The target is the C-terminal region of a transcriptional regulatory protein from Bacillota.

Target sequence: MTFKEYDLLLFFVHNKEQALSRKIILDGVWGYDYYGDLRTVDTHVKRLRQKLSKMGEQIKTVRGLGYRFEVKK

The binder was a nanobody, numbered here sequentially along its chain.

Starting sequence: QVQLVESGGGLVQPGGSLRLSCAASGSFIFVFIAGWYRQAPGEQRESVASMTFGRPIEYADSVKGRFTISRDNAKNTVALQMNSLKPEDTAVYYCHAVGLTDGWIGEYWGQGTQVTVSS

Here is the predicted structure of the unmutated complex.
């Protein structure tokens, strides 16, 4: 797992149960001064899901917006 | 299954001190968030202190300088040292954790311990 993928996971856990737009995720993980493509978020989420296996299912797609991390109880 | 159990609550005079402790009945592979919340009668549950992996410890403004959260890795416990207690600190205090167990990241709460500060 890369440092960026790890930072993304921590961001999701910190913002658990919140529907986060791709822009919010990009800003939070890559910084407000990063002007890259929003699809960078999608690429990293795909990689993170594949590497996390079971935990990857906790990253839910929110169609038309971005992603939500759902914790288990 | 992980269960969180608080201890150390009680009745204390204003200006006094209490130390709360939280123990896990199971094991976390990794803990992302550990902290304390409180809820006074008729009020919403509020964060008091939290330790988030990779970030500075955070305290509610109302407790800064008086409360200290700490972790005892040898005992796998989290503690809240509460000094200079005020009547407005009266509440049920809940231990809170977000951590990795058996392949899932879950959120866990204790049953709560009563803290009463009475003149």
């Amino acid at each position: 797992m890369t440092f960026k993928e790890y930072d993304l996971l921590l961001f999701f856990v910190h913002n658990k149960e919140q529907a986060l737009s791709r822009k919010i995720i990009l800003d939070g993980v890559w910084g407000y001064d990063y002007y890259g493509d929003l699809r960078t978020v999608d690429t990293h989420v795909k990689r993170l899901r594949q590497k996390l296996s079971k935990m990857g299912e906790q990253i839910k797609t929110v169609r038309g917006l971005g992603y939500r991390f759902e914790v288990k109880k | 299954q992980v269960q969180l159990v608080e201890s150390g609550g009680g009745l204390v005079q204003p200006g006094g001190s209490l130390r709360l402790s939280c123990a896990a009945s199971g094991s976390f592979i990794f803990v992302f968030i550990a902290g304390w919340y409180r809820q006074a009668p008729g009020e919403q549950r509020e964060s008091v202190a939290s330790m988030t992996f990779g970030r500075p410890i955070e305290y509610a403004d109302s407790v800064k300088g008086r409360f200290t959260i700490s972790r005892d890795n040898a005992k796998n416990t989290v503690a809240l040292q509460m000094n200079s207690l005020k009547p407005e600190d009266t509440a049920v205090y809940y231990c809170h954790a977000v951590g990795l167990t058996d392949g899932w990241i879950g959120e866990y709460w204790g049953q709560g311990t009563q803290v009463t500060v009475s003149s």

The site comprised a helical face bearing target Y6, L10, V13 and H14, the loop residue K16, a second helical patch around K54–Q58, and the stretch from F69 to K72. The binder's CDR1 and CDR2 loops covered the first face, and CDR3 covered the rest.

No experimental affinity data underlie this account: structures and outcomes alike are predictions. Each mutant was made from, and compared with, the best design so far, called the reference.

## Mutant 1: G103E

G103 in CDR3 only grazed target K54 and M55. G103E was predicted to have essentially no effect on binding, so the starting design remained the reference. The glutamate packed on target K54 and formed a salt bridge with it, perhaps just offsetting the cost of replacing a flexible glycine.

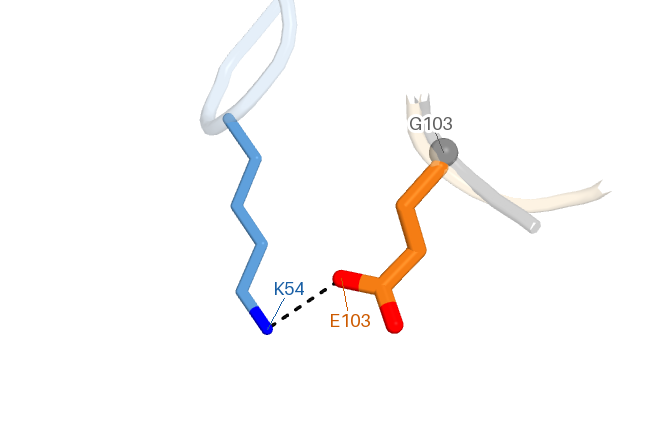
G103E beside target K54, with the old side chain gray, the new one orange and target residues blue. Throughout, dashed lines are the polar contacts of just the one model drawn; the text goes by what most predictions agree on, which may be fewer bonds.

## Mutant 2: V31E

V31 in CDR1 had no steady target contact. With V31E, the modelled complex was more stable, and this became the reference. E31 merely brushed target Y6, while binder T52 gained packing on target H14 and binder L100 left target M55. The benefit may have been indirect, since the glutamate's own contact explained little.

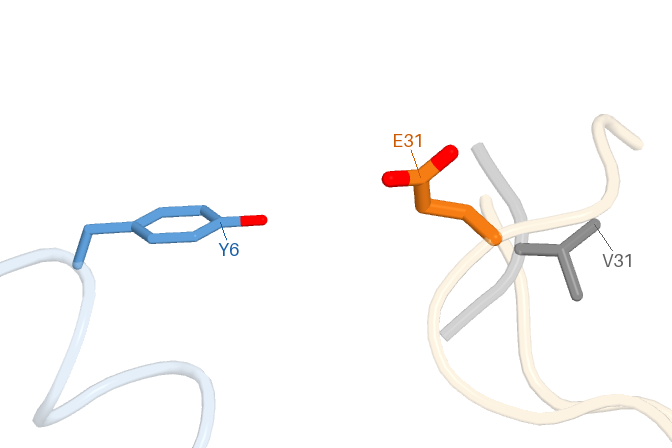
V31E near target Y6.

## Mutant 3: G106R

G106 in CDR3 lightly touched target V71 and K72. Predicted binding after G106R moved sharply downward, and the mutation was dropped. No reliable pose emerged. A positive charge beside target K72 and K73 was a plausible liability.

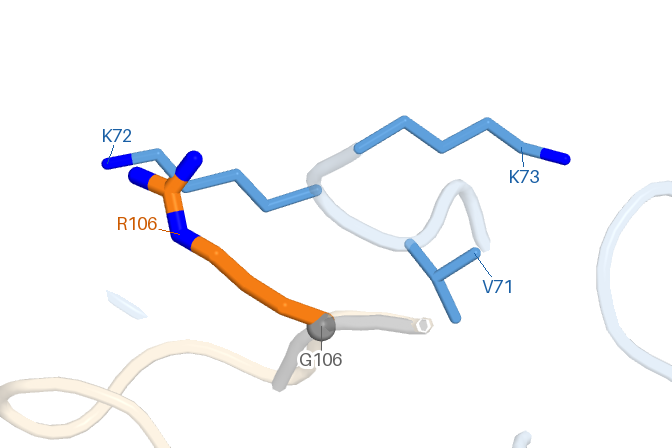
G106R laid onto the earlier pose, with target V71, K72 and K73.

## Mutant 4: G103Y

Tyrosine replaced the glycine that skimmed target K54 and M55. The prediction for G103Y was impaired binding, and the reference stood. Y103 hardly reached target M55, and neighboring binder W104 lost its packing on target E57. The ring apparently disturbed the loop and offered little in return.

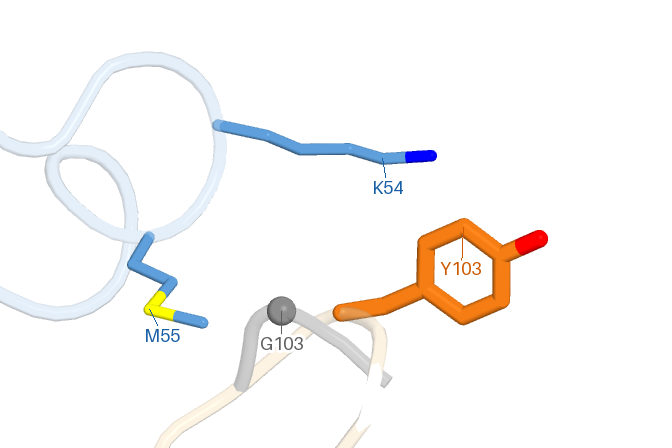
G103Y with target K54 and M55.

## Mutant 5: I105L+G106L+E107I

Binder I105 packed on target M55 and F69, and its backbone hydrogen-bonded to Q58 and K72. G106 grazed target V71 and K72. E107 packed on target K16 and V71, salt-bridged K16 and K73, and shared a backbone hydrogen bond with K72.

I105L+G106L+E107I greatly weakened predicted binding and was discarded. The pose was too uncertain to interpret. Removing the acid between two lysines probably hurt, but no single mutation could be blamed.

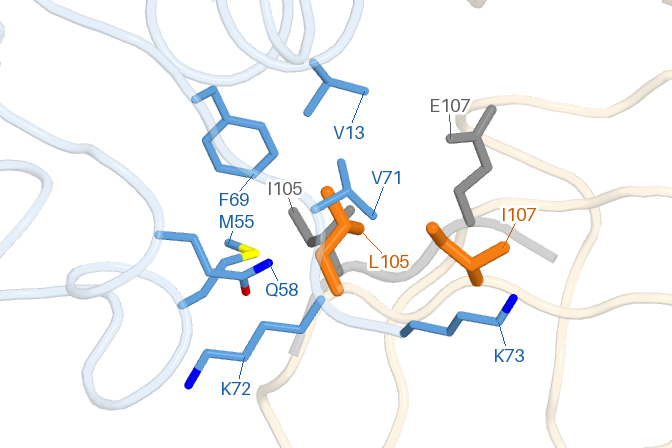
I105L and E107I among target residues including M55, F69, V71, K72 and K73.

## Mutant 6: F53L

F53 in CDR2 packed on target Y6 and L10, with a backbone hydrogen bond to H14. Once the binder acquired F53L, the computed complex was more stable, making V31E+F53L the reference. Leucine kept the target L10 and H14 contacts but gave up Y6. A smaller hydrophobic side chain may have sat more comfortably against the helix.

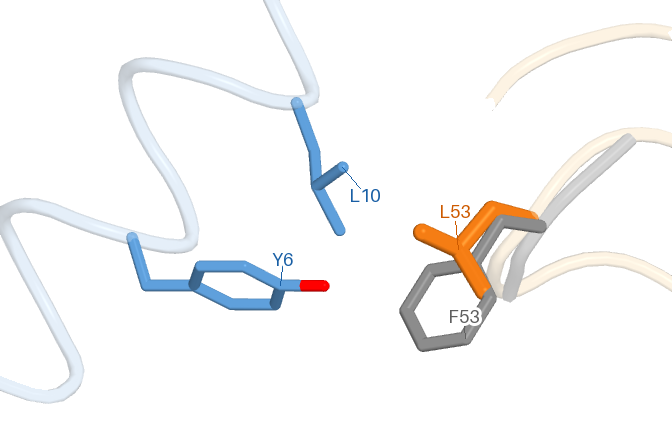
F53L with target Y6 and L10.

## Mutant 7: T52R+L53F+V98L

Binder T52 packed on target H14, L53 held L10 and H14, and V98 in CDR3 packed on K16. Modelled binding after T52R+L53F+V98L moved downward, and none of the three was kept.

The nanobody took a different pose. R52 packed on target F3 and Y6 and salt-bridged D7, F53 made a backbone hydrogen bond to target Y6, and L98 lay on target L9 and V13. These contacts apparently did not make up for the original arrangement.

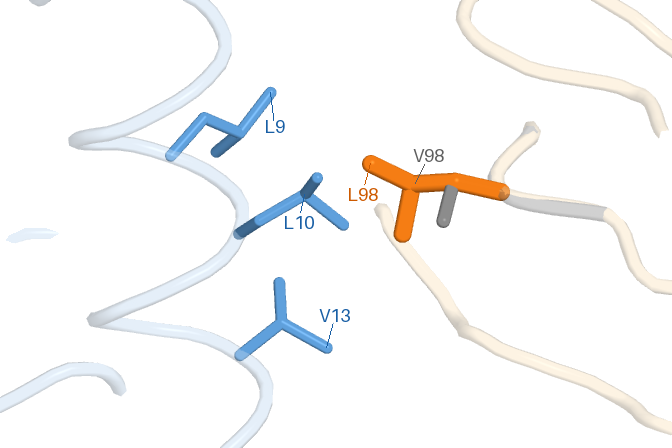
V98L with target L9, L10 and V13, the old binder laid onto the new pose.

## Mutant 8: G54R

G54 in CDR2 made no lasting target contact. G54R gave severely impaired binding in the prediction and was set aside. R54 packed on target M1 and Y6. Binder F32 traded target L10 and V13 for L9, and binder T52 lost target H14. Binder R55 gained a salt bridge to target D7 and V98 reached target V13, but dislodging F32 probably cost more.

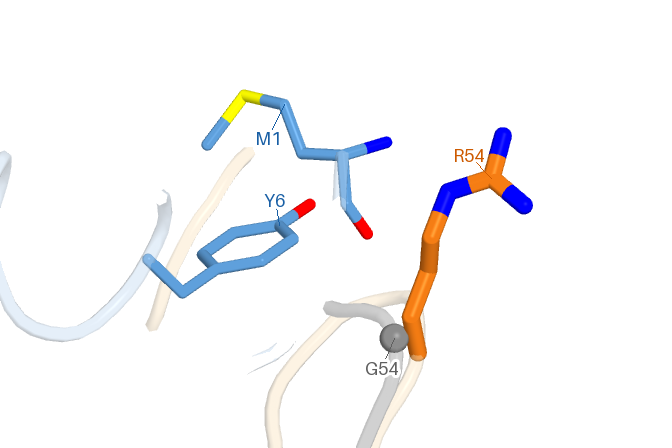
G54R with target M1 and Y6, the old binder laid onto the new pose.

## Mutant 9: I33L

I33 in CDR1 lay at the edge of contact with target V13 and K16. I33L was predicted to weaken binding greatly and was not retained. The pose shifted, placing L33 on target L10 and binder L53 and R55 on target Y6 and F3, respectively. Again binder F32 left target L10 and V13 for L9, and binder T52 lost target H14. Isoleucine's shape may have helped position the neighboring F32.

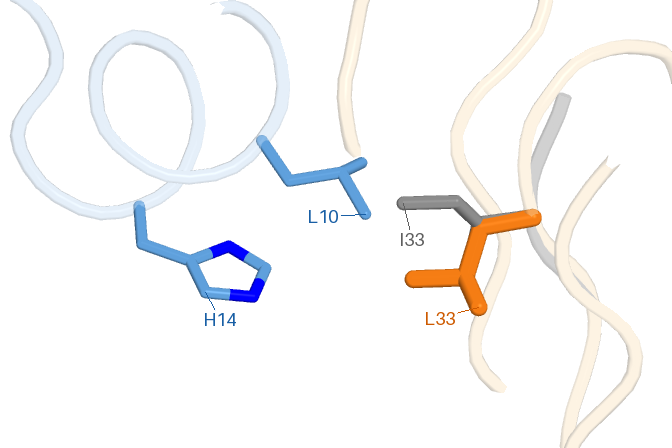
I33L with target L10 and H14, the old binder laid onto the new pose.

## Mutant 10: V98I

Binder V98 rested against target K16. With V98I, the predicted complex was far less stable, so valine stayed. The pose changed, leaving I98 only faintly touching target L10 and V13. As leucine here had also accompanied a changed pose, there may have been no room for an extra carbon.

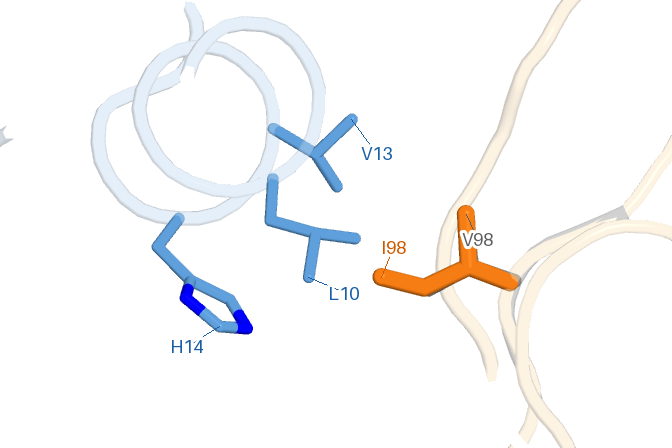
V98I with target L10, V13 and H14, the old binder laid onto the new pose.

## Mutant 11: G103S

Binder G103 still had only glancing contact with target K54 and M55. Computed binding after G103S moved downward, and glycine was retained. Serine packed on target K54, but binder D102 lost its backbone hydrogen bond to that lysine. That even a small side chain did this suggested the loop relied on glycine's backbone freedom.

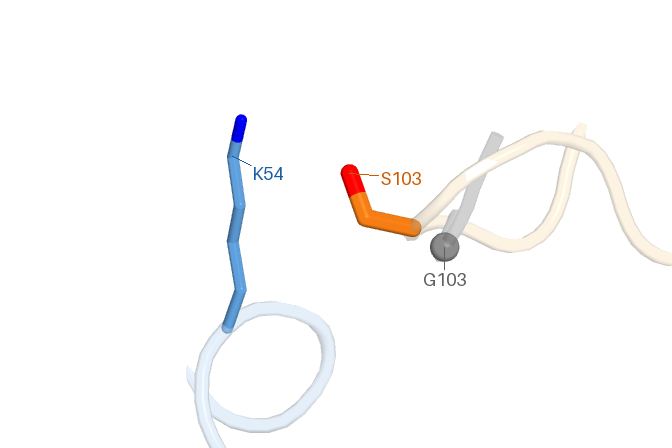
G103S beside target K54.

## Mutant 12: G106R

The glycine skirting target V71 and K72 was again changed to arginine, now with F53L present. The prediction was heavily impaired binding, leaving the reference unchanged. R106 packed on target V71 and hydrogen-bonded to the K72 backbone. However, binder E107 lost its packing on target K16 and V71 and its salt bridge to K73. The arginine seemed to displace its acidic neighbor.

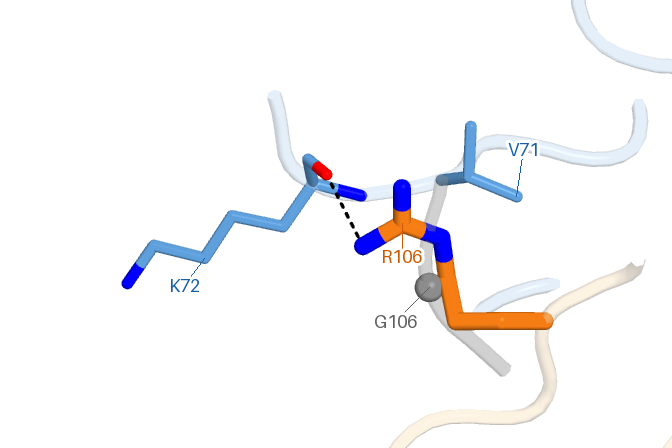
G106R with target V71 and K72.

## Mutant 13: G103V

Valine replaced the glycine bordering target K54 and M55. G103V weakened modelled binding and was dropped. V103 packed on target K54 and binder L100 regained target M55, but the backbone bond from binder D102 to target K54 disappeared again. Of the replacements here, only glutamate broke even, plausibly because of its salt bridge.

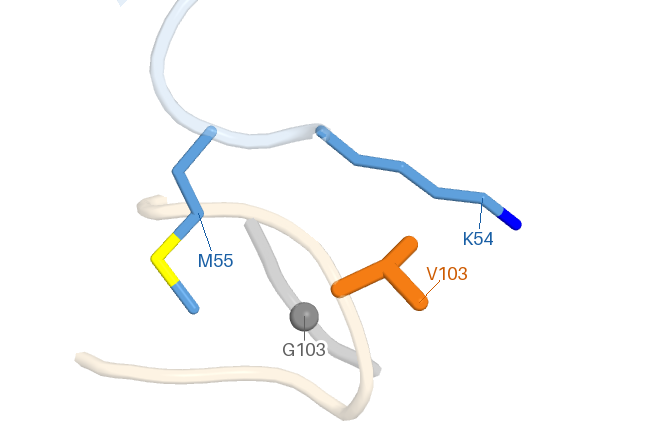
G103V with target K54 and M55.

## Mutant 14: I33S+E107Y+Y108K

Binder I33 grazed target V13 and K16, E107 bridged K16 and K73 while contacting V71 and K72, and Y108 packed on K73. With I33S+E107Y+Y108K, the computed complex was much less stable, and the set was rejected.

S33 had no steady contact, and K108 hydrogen-bonded to the target K73 backbone. Y107 packed on target V71 and K73 and kept the K72 backbone bond, but could form neither salt bridge. Binder W104 and I105 gained target M55 and V13, respectively, while binder R55 lost a hydrogen bond to target H14. Losing the acid was a likely contributor, though it was not tested alone.

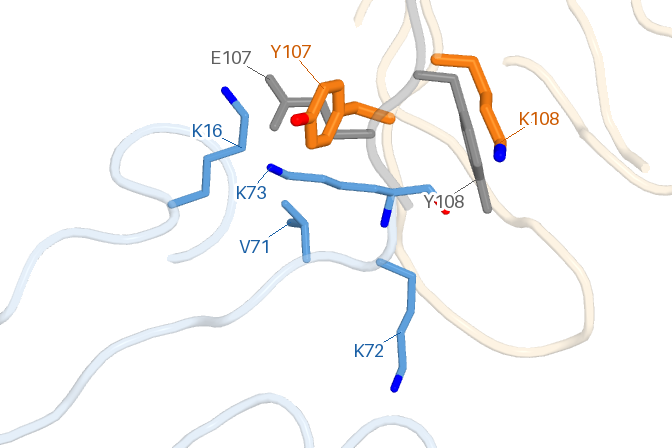
E107Y and Y108K with target K16, V71, K72 and K73.

## Mutant 15: Y108V

Y108 in CDR3 leaned on target K73. Predicted binding after Y108V moved neither clearly up nor down, so the reference stood. Valine made no steady contact, binder W104 gained target M55, and binder E107 lost packing on target K16. The tyrosine's contact therefore looked dispensable.

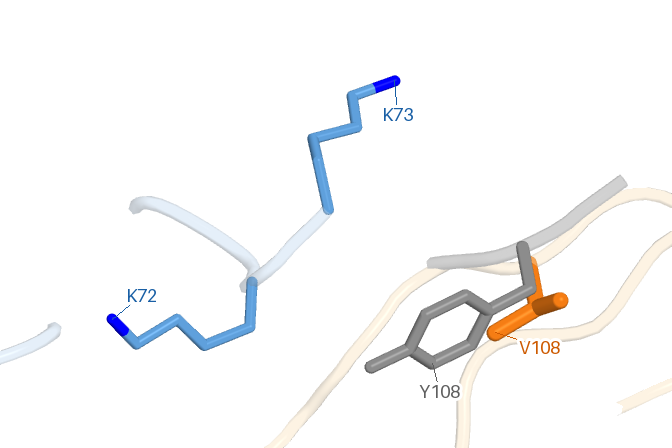
Y108V near target K72 and K73.

## Mutant 16: T52R+G54R+G106Y

Binder T52 packed on target H14, G54 had no steady partner, and G106 brushed V71 and K72. The prediction for T52R+G54R+G106Y was improved binding, and all three entered the reference.

R52 stayed on target H14, R54 packed on target Y6 and L10, and Y106 lay against target K72 and K73. Binder I33 and E107 gained packing on target H14 and K73, respectively, while binder R55 lost its hydrogen bond to target H14 and Y108 left target K73. An uncharged ring can cover lysine's hydrocarbon stem without repulsion, which may explain why position 106 accepted tyrosine. Still, no mutation could take sole credit, and the poor prediction for G54R alone suggested that context mattered.

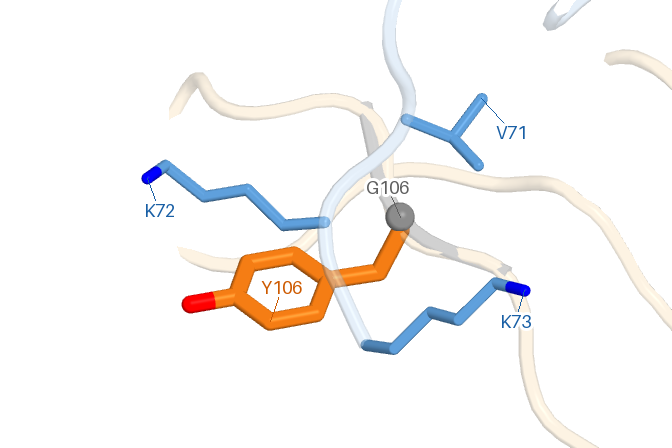
G106Y with target V71, K72 and K73.

## Mutant 17: V98D

Binder V98 still packed on target K16. V98D was predicted to weaken binding and was not adopted. Aspartate kept the packing and added a salt bridge to target K16, perhaps too little to repay stripping water from its charge. The position seemed to favor a side chain both small and nonpolar.

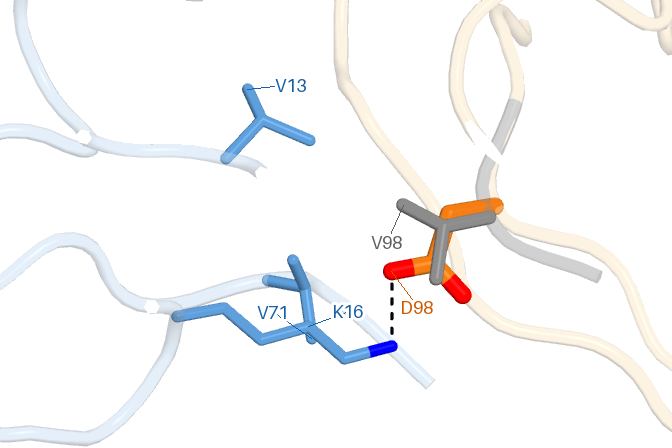
V98D with target V13, K16 and V71.

## What the predictions favor

The best design carried V31E+T52R+F53L+G54R+G106Y. It had a confidently modelled interface and was predicted to bind far better than the starting nanobody.

Final sequence: QVQLVESGGGLVQPGGSLRLSCAASGSFIFEFIAGWYRQAPGEQRESVASMRLRRPIEYADSVKGRFTISRDNAKNTVALQMNSLKPEDTAVYYCHAVGLTDGWIYEYWGQGTQVTVSS

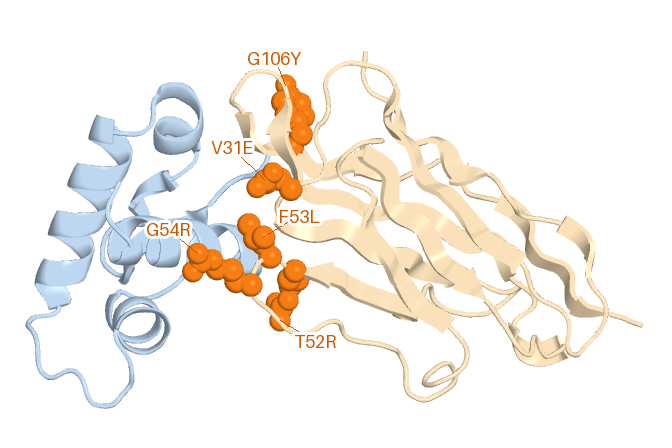
The final complex, target pale blue and binder pale orange, with side chains that differ from the start as orange spheres.

On the first helical face, the predictions favored hydrophobic cover: binder F32 on target L10 and V13, L53 on L10, and I33 on H14. Long arginines at binder 52 and 54 packed on target H14 and on Y6 and L10, respectively, but were favored only together and with Y106.

In CDR3, the favored arrangement kept binder W104 across target K54, E57, Q58 and K72, and hydrophobic I105 on target M55 and F69. Binder I105 and E107 paired with the target K72 backbone. The target lysines suited a compact valine at binder 98 against K16, an acid at 107 between K16 and K73, and, in that same triple mutant, tyrosine at 106 over K72 and K73.

The predictions argued against arginine at 106, larger or charged residues at 98, uncharged replacements for G103, leucine at 33, and combinations that removed E107. An added salt bridge was no guarantee of better predicted binding, especially when it came with F32 leaving target L10 and V13.